# Side-chain changes in a nanobody against a bacterial S4 domain protein

The site on this bacterial RNA-binding S4 domain-containing protein consists largely of loops, a short helix and a strand. Its small hydrophobic side chains lie among polar groups and exposed backbone, so a binder must cover the former while satisfying the latter. All structures and outcomes here are computed, and none has been checked by experiment.

Target: MTDGAGAGKVRLDKWLWAARFFKTRALAAEAIDTGRIEVNGERAKRARLVQAGDTIRVRRPPFEHVVRVTATAEQRGSATVAATLYQETEASSKAREALADQMRAIGPSAFRDQGRPSKKERRDIERWRGRGK

Starting nanobody: QVQLVESGGGLVQAGGSLRLSCAASGSTSGIKAMGWYRQAPGKQRELVAAIDKGGKIYYADSVKGRFTLSRDNAKNTVYLQMNSLKPEDTAVYYCNVLLKKNYWGQGTQVTVSS

Backbone model:
């Protein structure tokens, strides 16, 4: 099927840059090459074209974003304008916040009046942290 | 909830002008950006022009110099003045408003005849 010959489609590296997931197209392309980007559940290739409705998983350890593409753009705008190009899934946003909360619970403010993690929870968090190396 | 009311589309000859309007109402406190997107038949929806709450405006290269986005903050309304229209500008134009999530209008048809 010969569709989409140039009209309205955007390369994945350009879209990732326009959506401000990476500061440059080169960094976006490197992320694609190293397997940090999936489109619709499949590892992406550098020349992949992006369309509205695609689901993109962007891994930037220790965090990831899972977003649905809502539009393409020819150029990179401000962070707020870039946020109109996609909609992050609720599950992805909640998972990132939960991870950030876990990291804060272990951090320098461990003695604040927030529930202390149990000894088991601390060991689980330590194992998790060790995996990032 | 946010409601969007779009208007101003229609049929126009190449070289002509149209002005699109999108008014946001309801729970509009905290709007981060407002803008216009377009989708031609069989093509991807693309960002045309958007303005953030600080007043910074984005234009797609294909419309720079021909389209002007403006905002009336008192009415939570954005306008897209489209001049020097070309047949390739033919599309359904959608208003978008960003708060915690993106809200979309129903779309208004713009048709530019040669």
């Amino acid at each position: 099927m010969t569709d989409g010959a140039g009209a309205g489609k955007v390369r994945l590296d350009k879209w990732l840059w326009a959506a401000r997931f990476f500061k440059t197209r080169a960094l976006a392309a490197e992320a694609i090459d190293t397997g940090r980007i999936e489109v619709n559940g499949e590892r992406a290739k550098r020349a992949r074209l992006v369309q509205a409705g695609d689901t993109i998983r962007v891994r930037r350890p220790p965090f990831e974003h899972v977003v649905r593409v809502t539009a393409t753009a020819e150029q990179r705008g401000s962070a707020t304008v870039a946020a109109t190009l996609y909609q992050e899934t609720e599950a992805s946003s909640k998972a990132r916040e939960a991870l950030a909360d876990q990291m804060r619970a272990i951090g320098p403010s461990a003695f604040r009046d927030q529930g202390r993690p149990s000894k088991k929870e601390r060991r689980d968090i330590e194992r998790w942290r060790g995996r990032g190396k | 909830q946010v409601q969007l009311v779009e208007s101003g589309g229609g049929l126009v000859q190449a070289g002509g002008s149209l002005r699109l309007s999108c008014a946001a109402s309801g729970s509009t406190s905290g709007i981060k950006a407002m803008g216009w997107y377009r989708q031609a038949p069989g093509k991807q929806r693309e960002l045309v022009a958007a303005i953030d709450k600080g007043g910074k405006i984005y234009y797609a290269d294909s419309v720079k110099g021909r389209f002007t986005l403006s905002r009336d903050n008192a009415k939570n309304t954005v306008y897209l003045q489209m001049n020097s229209l070309k047949p390739e500008d033919t599309a359904v134009y959608y208003c978008n408003v960003l708060l915690k999530k993106n809200y979309w209008g129903q779309g208004t048809q713009v048709t530019v005849s040669s």

Residues are numbered sequentially along each chain, without an antibody numbering scheme. The starting design is the first lead, and each round is built on and compared with the current lead.

## Round 1: Y58K

With Y58K in CDR2, the nanobody is far less likely to bind, by the model. The tyrosine lies against target Q75 and V81 and hydrogen-bonds to the backbone of E74 and Q75. The lysine variant cannot be placed reliably. A positive charge may be unwelcome beside this target loop, which includes R76.

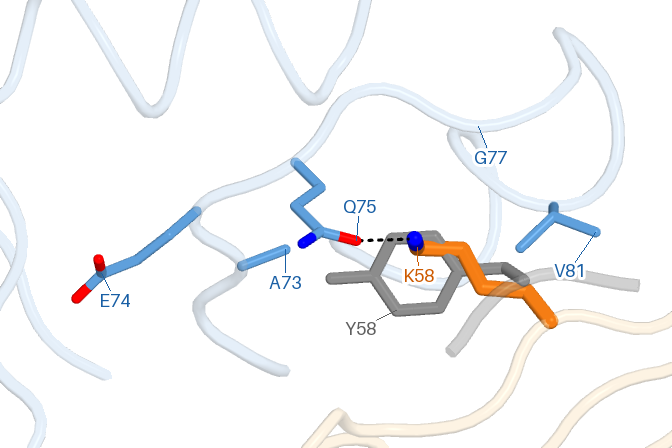
Y58K near target E74, Q75 and V81, with the old side chain gray, the new one orange and target residues blue. The close-ups each come from a single predicted structure, whose polar contacts are dashed; only those that persist from model to model count as bonds in the text.

## Round 2: K32Y and Y59F

Together, K32Y and Y59F are computed to be strongly unfavorable. In the lead, K32 of CDR1 rests against target T80, and Y59 of CDR2 bonds through its backbone to target Q75. Phenylalanine could keep that bond, but the variant's position is uncertain and neither change can be singled out.

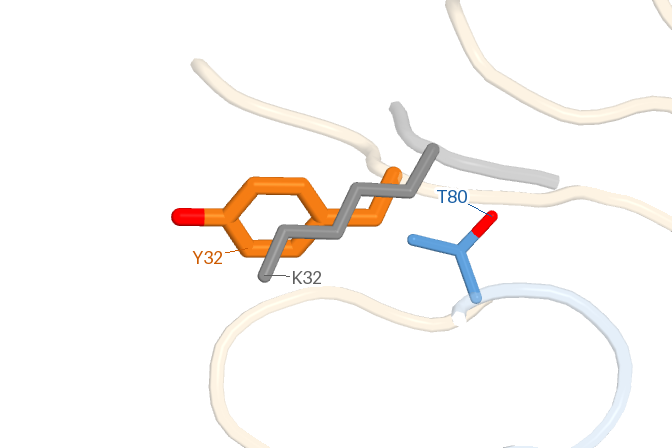
K32Y beside target T80.

## Round 3: A50S

A50S in CDR2 leaves the design less likely to bind, by the model. The alanine methyl meets target V81, while serine yields no dependable arrangement. A hydroxyl is probably a poor partner for valine's hydrocarbon surface.

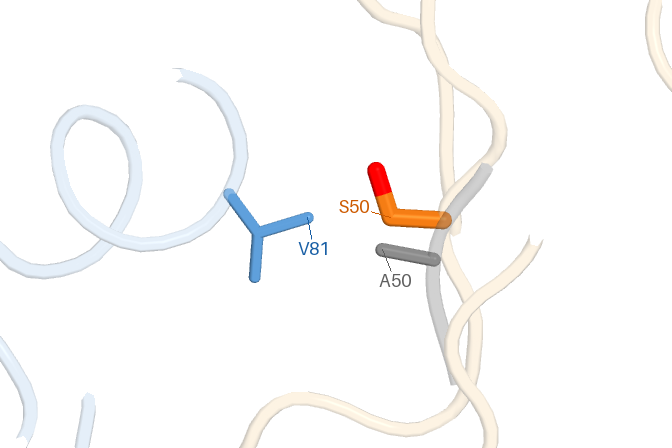
A50S beside target V81.

## Round 4: Y58D and N102Q

The computed effect of Y58D with N102Q is very unfavorable. The lead's N102, in CDR3, hydrogen-bonds to target Q87 and the backbone of Y86. A longer amide could upset that geometry, and aspartate removes the ring covering target V81. With the complex poorly defined, either could be responsible.

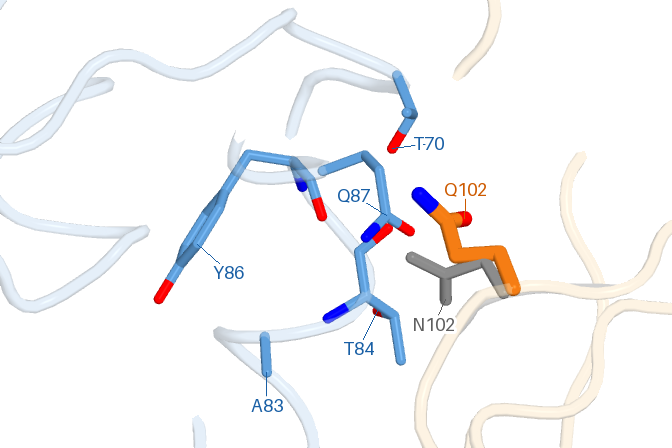
N102Q near target Y86 and Q87, with the variant laid onto the earlier design's pose.

## Round 5: A50Y

By the model, A50Y makes binding much less likely. A large ring replaces the methyl facing target V81, and no convincing complex emerges. The space probably fits only a small side chain.

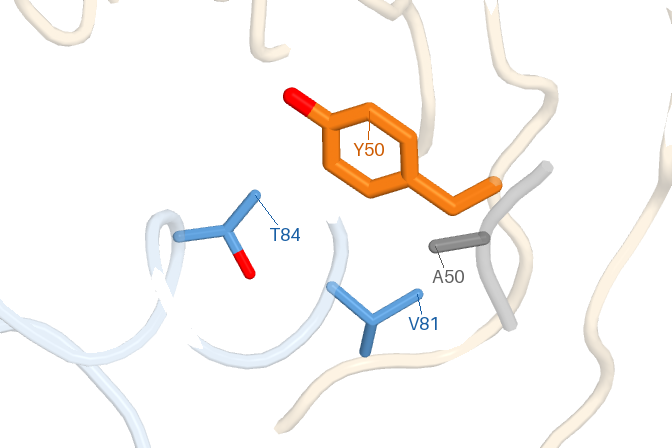
A50Y near target V81 and T84.

## Round 6: A33G and D52E

Combining A33G with D52E is computed to be highly unfavorable. A33 in CDR1 grazes target T80 and T84, and D52 in CDR2 hydrogen-bonds to target S78. Glycine may loosen its loop, or glutamate may overreach the serine; the unresolved complex cannot distinguish these possibilities.

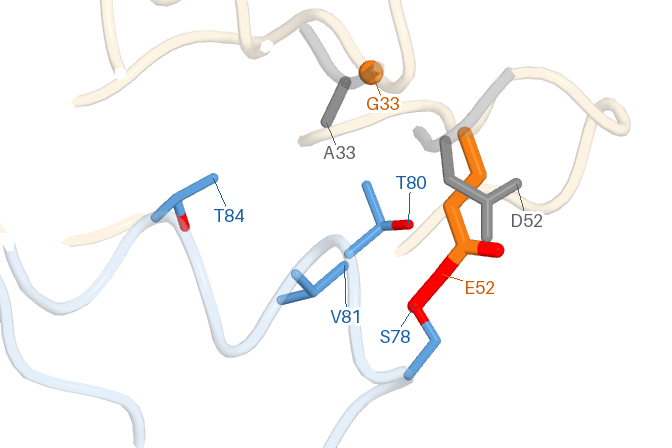
A33G and D52E near target S78, T80 and T84.

## Round 7: K32D and Y58D

K32D with Y58D is computed to be roughly neutral, and the lead stays. D32 only brushes target T80, while D58 exchanges the tyrosine's contacts for a hydrogen bond to target S78.

The nanobody shifts, bringing its Y37, L47 and L98 against target T84, V81 and A83, respectively. It loses the backbone bond from its R45 to target T72 and the contact from Y37 to target A71, but its E46 escapes the like charge of target E74. These gains and losses may cancel.

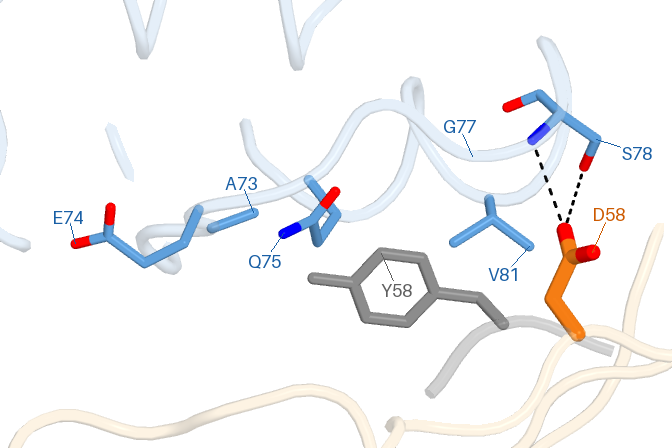
Y58D near target Q75, S78 and V81.

## Round 8: Y58W and L98Y

A design carrying Y58W and L98Y is far less likely to bind, by the model. Both changes add bulk where the lead already meets the target: position 58 at Q75 and V81, and CDR3 position 98 at T84. Crowding at either is plausible, though no reliable structure confirms it.

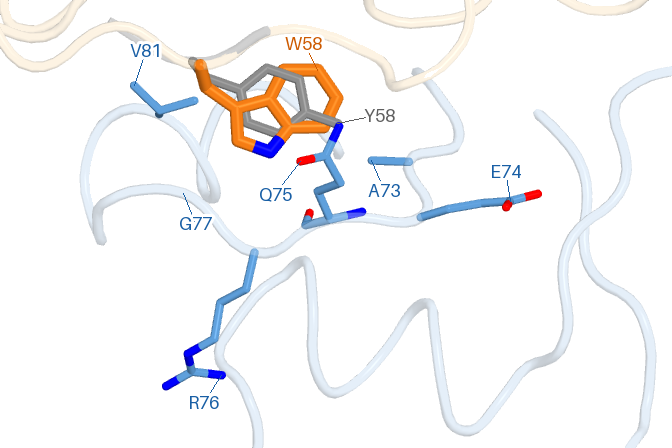
Y58W near target Q75, R76 and V81.

## Round 9: Y58R

Y58R is computed to be strongly unfavorable. Arginine replaces the ring lying over target Q75 and V81, and the binding arrangement becomes unclear. As with lysine, a long cationic side chain seems ill suited to the loop bearing target R76.

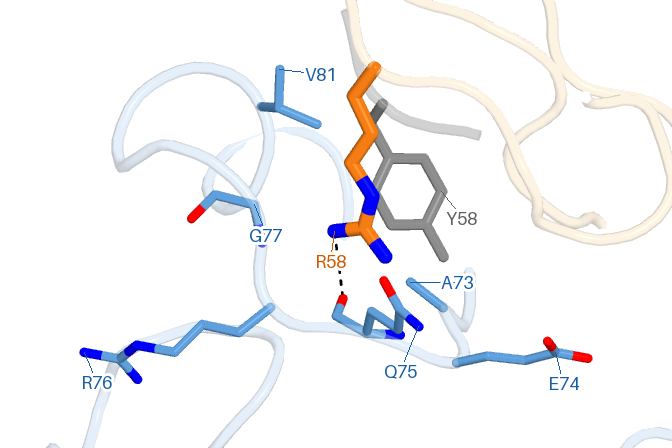
Y58R near target Q75, R76 and V81.

## Round 10: K56S and Y58D

Pairing K56S with Y58D greatly lowers the likelihood of binding, by the model. K56 in CDR2 only skims target S78, whereas Y58 is closely engaged with target Q75 and V81. The variant has no settled position. Y58D is tolerated alongside K32D, so its effect may depend on the accompanying change.

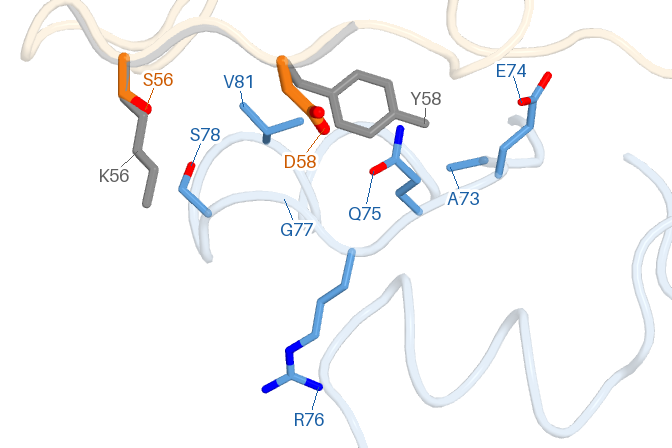
K56S and Y58D near target Q75, S78 and V81, with the variant laid onto the earlier design's pose.

## Round 11: K101S

K101S in CDR3 leaves the design about as likely to bind, by the model, and is not kept. Lysine and serine alike make only glancing contact with target Q87, suggesting that this side chain contributes little.

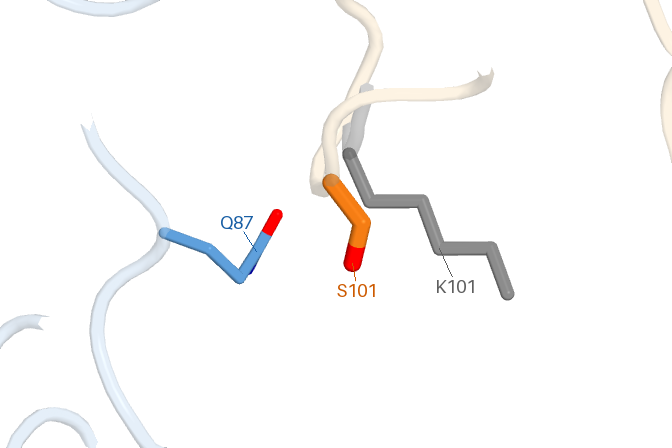
K101S beside target Q87.

## Round 12: A50R

For A50R, the computed outcome is very unfavorable. A long, charged side chain replaces the methyl against target V81, leaving no credible placement. With the serine and tyrosine results, this suggests a snug, nonpolar space.

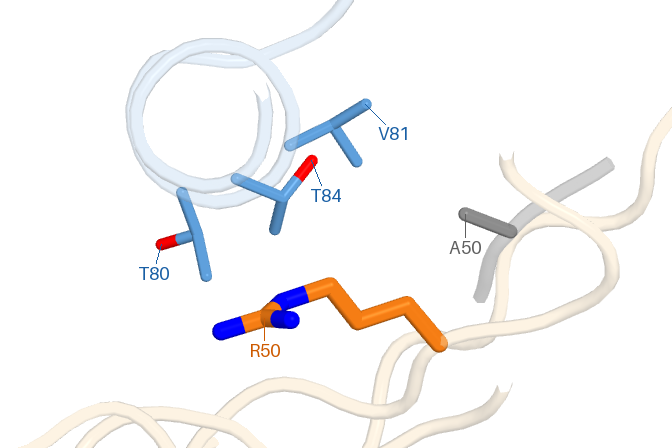
A50R near target T80, V81 and T84.

## Round 13: Y58F and Y59W

Binding is much less likely with Y58F and Y59W, by the model. Phenylalanine lacks the hydroxyl available for bonding to the backbone of target E74 and Q75. Tryptophan enlarges a residue whose own backbone bonds to target Q75. The complex is too uncertain to separate their effects.

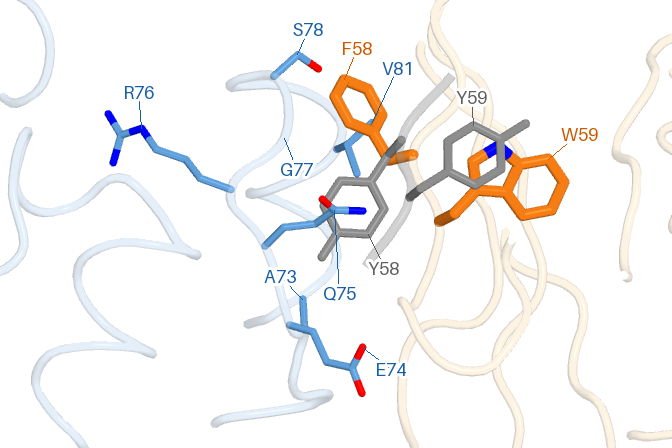
Y58F and Y59W near target E74, Q75 and V81.

## Round 14: K32L

K32L is computed to be favorable and gives a new lead. Leucine touches target T80 more lightly than lysine does, and the backbone of framework R45 gains a further hydrogen bond to target T72. The local contacts do not explain the improvement. Removing a positive charge near an arginine-rich target may help.

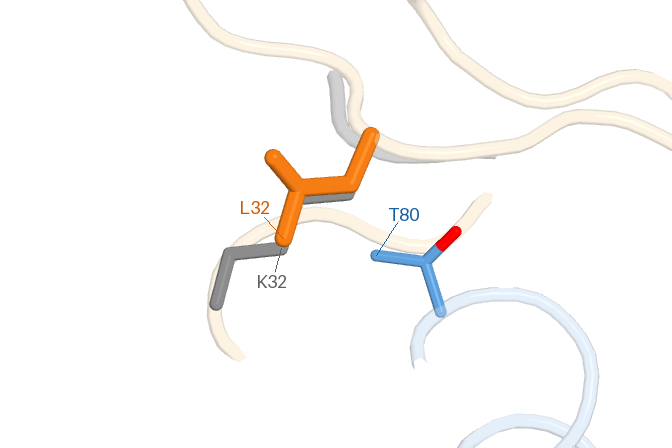
K32L beside target T80.

## Round 15: N102D

Made on the K32L lead, N102D renders the design far less likely to bind, by the model. The asparagine hydrogen-bonds to target Q87 and the backbone of A83 and Y86; the aspartate variant has no trustworthy placement. Aspartate is similar in size but cannot donate side-chain hydrogen bonds to backbone carbonyls, which probably accounts for the loss.

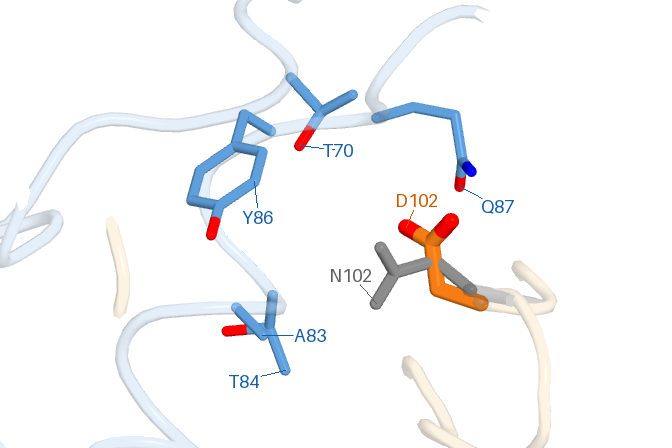
N102D near target A83, Y86 and Q87, with the variant laid onto the earlier design's pose.

## Round 16: L32E and Y58L

L32E with Y58L is computed to be favorable, and both changes are kept. E32 sits more closely against target T80 and bonds to it through its backbone. L58 gives up the tyrosine's hydrogen bonds but lies along target Q75, R76, G77 and V81, so nonpolar fit can apparently stand in for them.

Elsewhere, the nanobody's A33 settles against target T80, and its E46 leaves the like charge of target E74 and meets G8. Its L47 loses contact with target A73, and D61 loses a backbone bond to target E74. Neither change is tested alone, so the credit belongs to the pair.

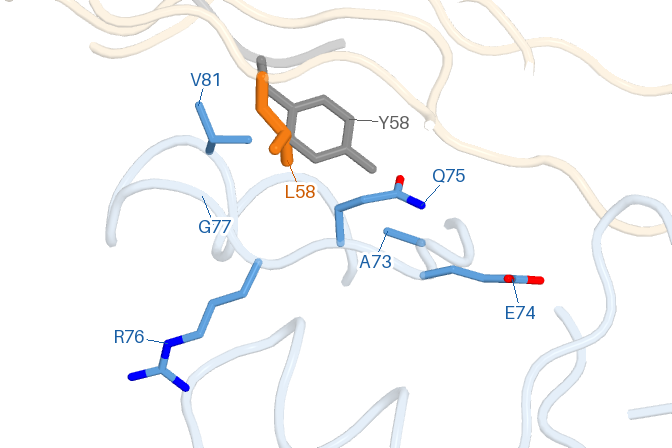
Y58L along target Q75, R76, G77 and V81.

The best design overall differs from the start by K32E and Y58L. It is far more likely to bind, by the model, and its predicted interface is well defined.

Final nanobody: QVQLVESGGGLVQAGGSLRLSCAASGSTSGIEAMGWYRQAPGKQRELVAAIDKGGKILYADSVKGRFTLSRDNAKNTVYLQMNSLKPEDTAVYYCNVLLKKNYWGQGTQVTVSS

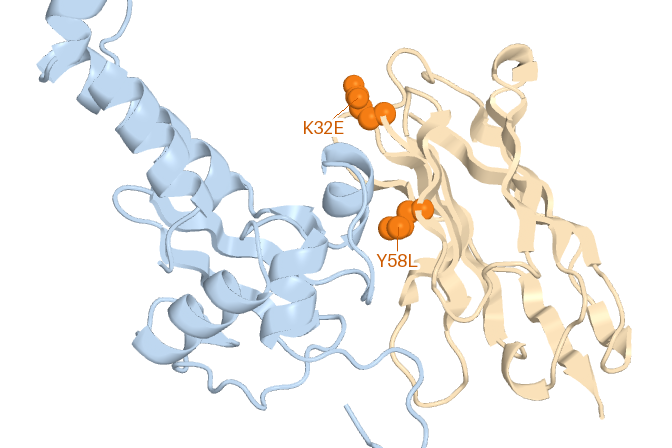
The final complex, with the target pale blue, the nanobody pale orange and side chains that differ from the start as orange spheres.

The predictions favor a compact nonpolar surface over the target helix, bordered by hydrogen bonds. On the nanobody, that means alanine at 50 against target V81, leucine at 58 along the Q75–G77 loop paired with glutamate at 32 beside target T80, and asparagine at 102 to meet the target backbone and Q87. D52 and L98 remain against target S78 and T84, although neither is varied alone. The untested framework also carries much of the interface: Y37 bonds to target T84, Q44 to A52, and R45 and L47 to T72.

The predictions argue against polar or bulky residues at 50, positive charge at 58 and aspartate at 102. They prefer leucine to lysine at 32, and show little preference between lysine and serine at 101.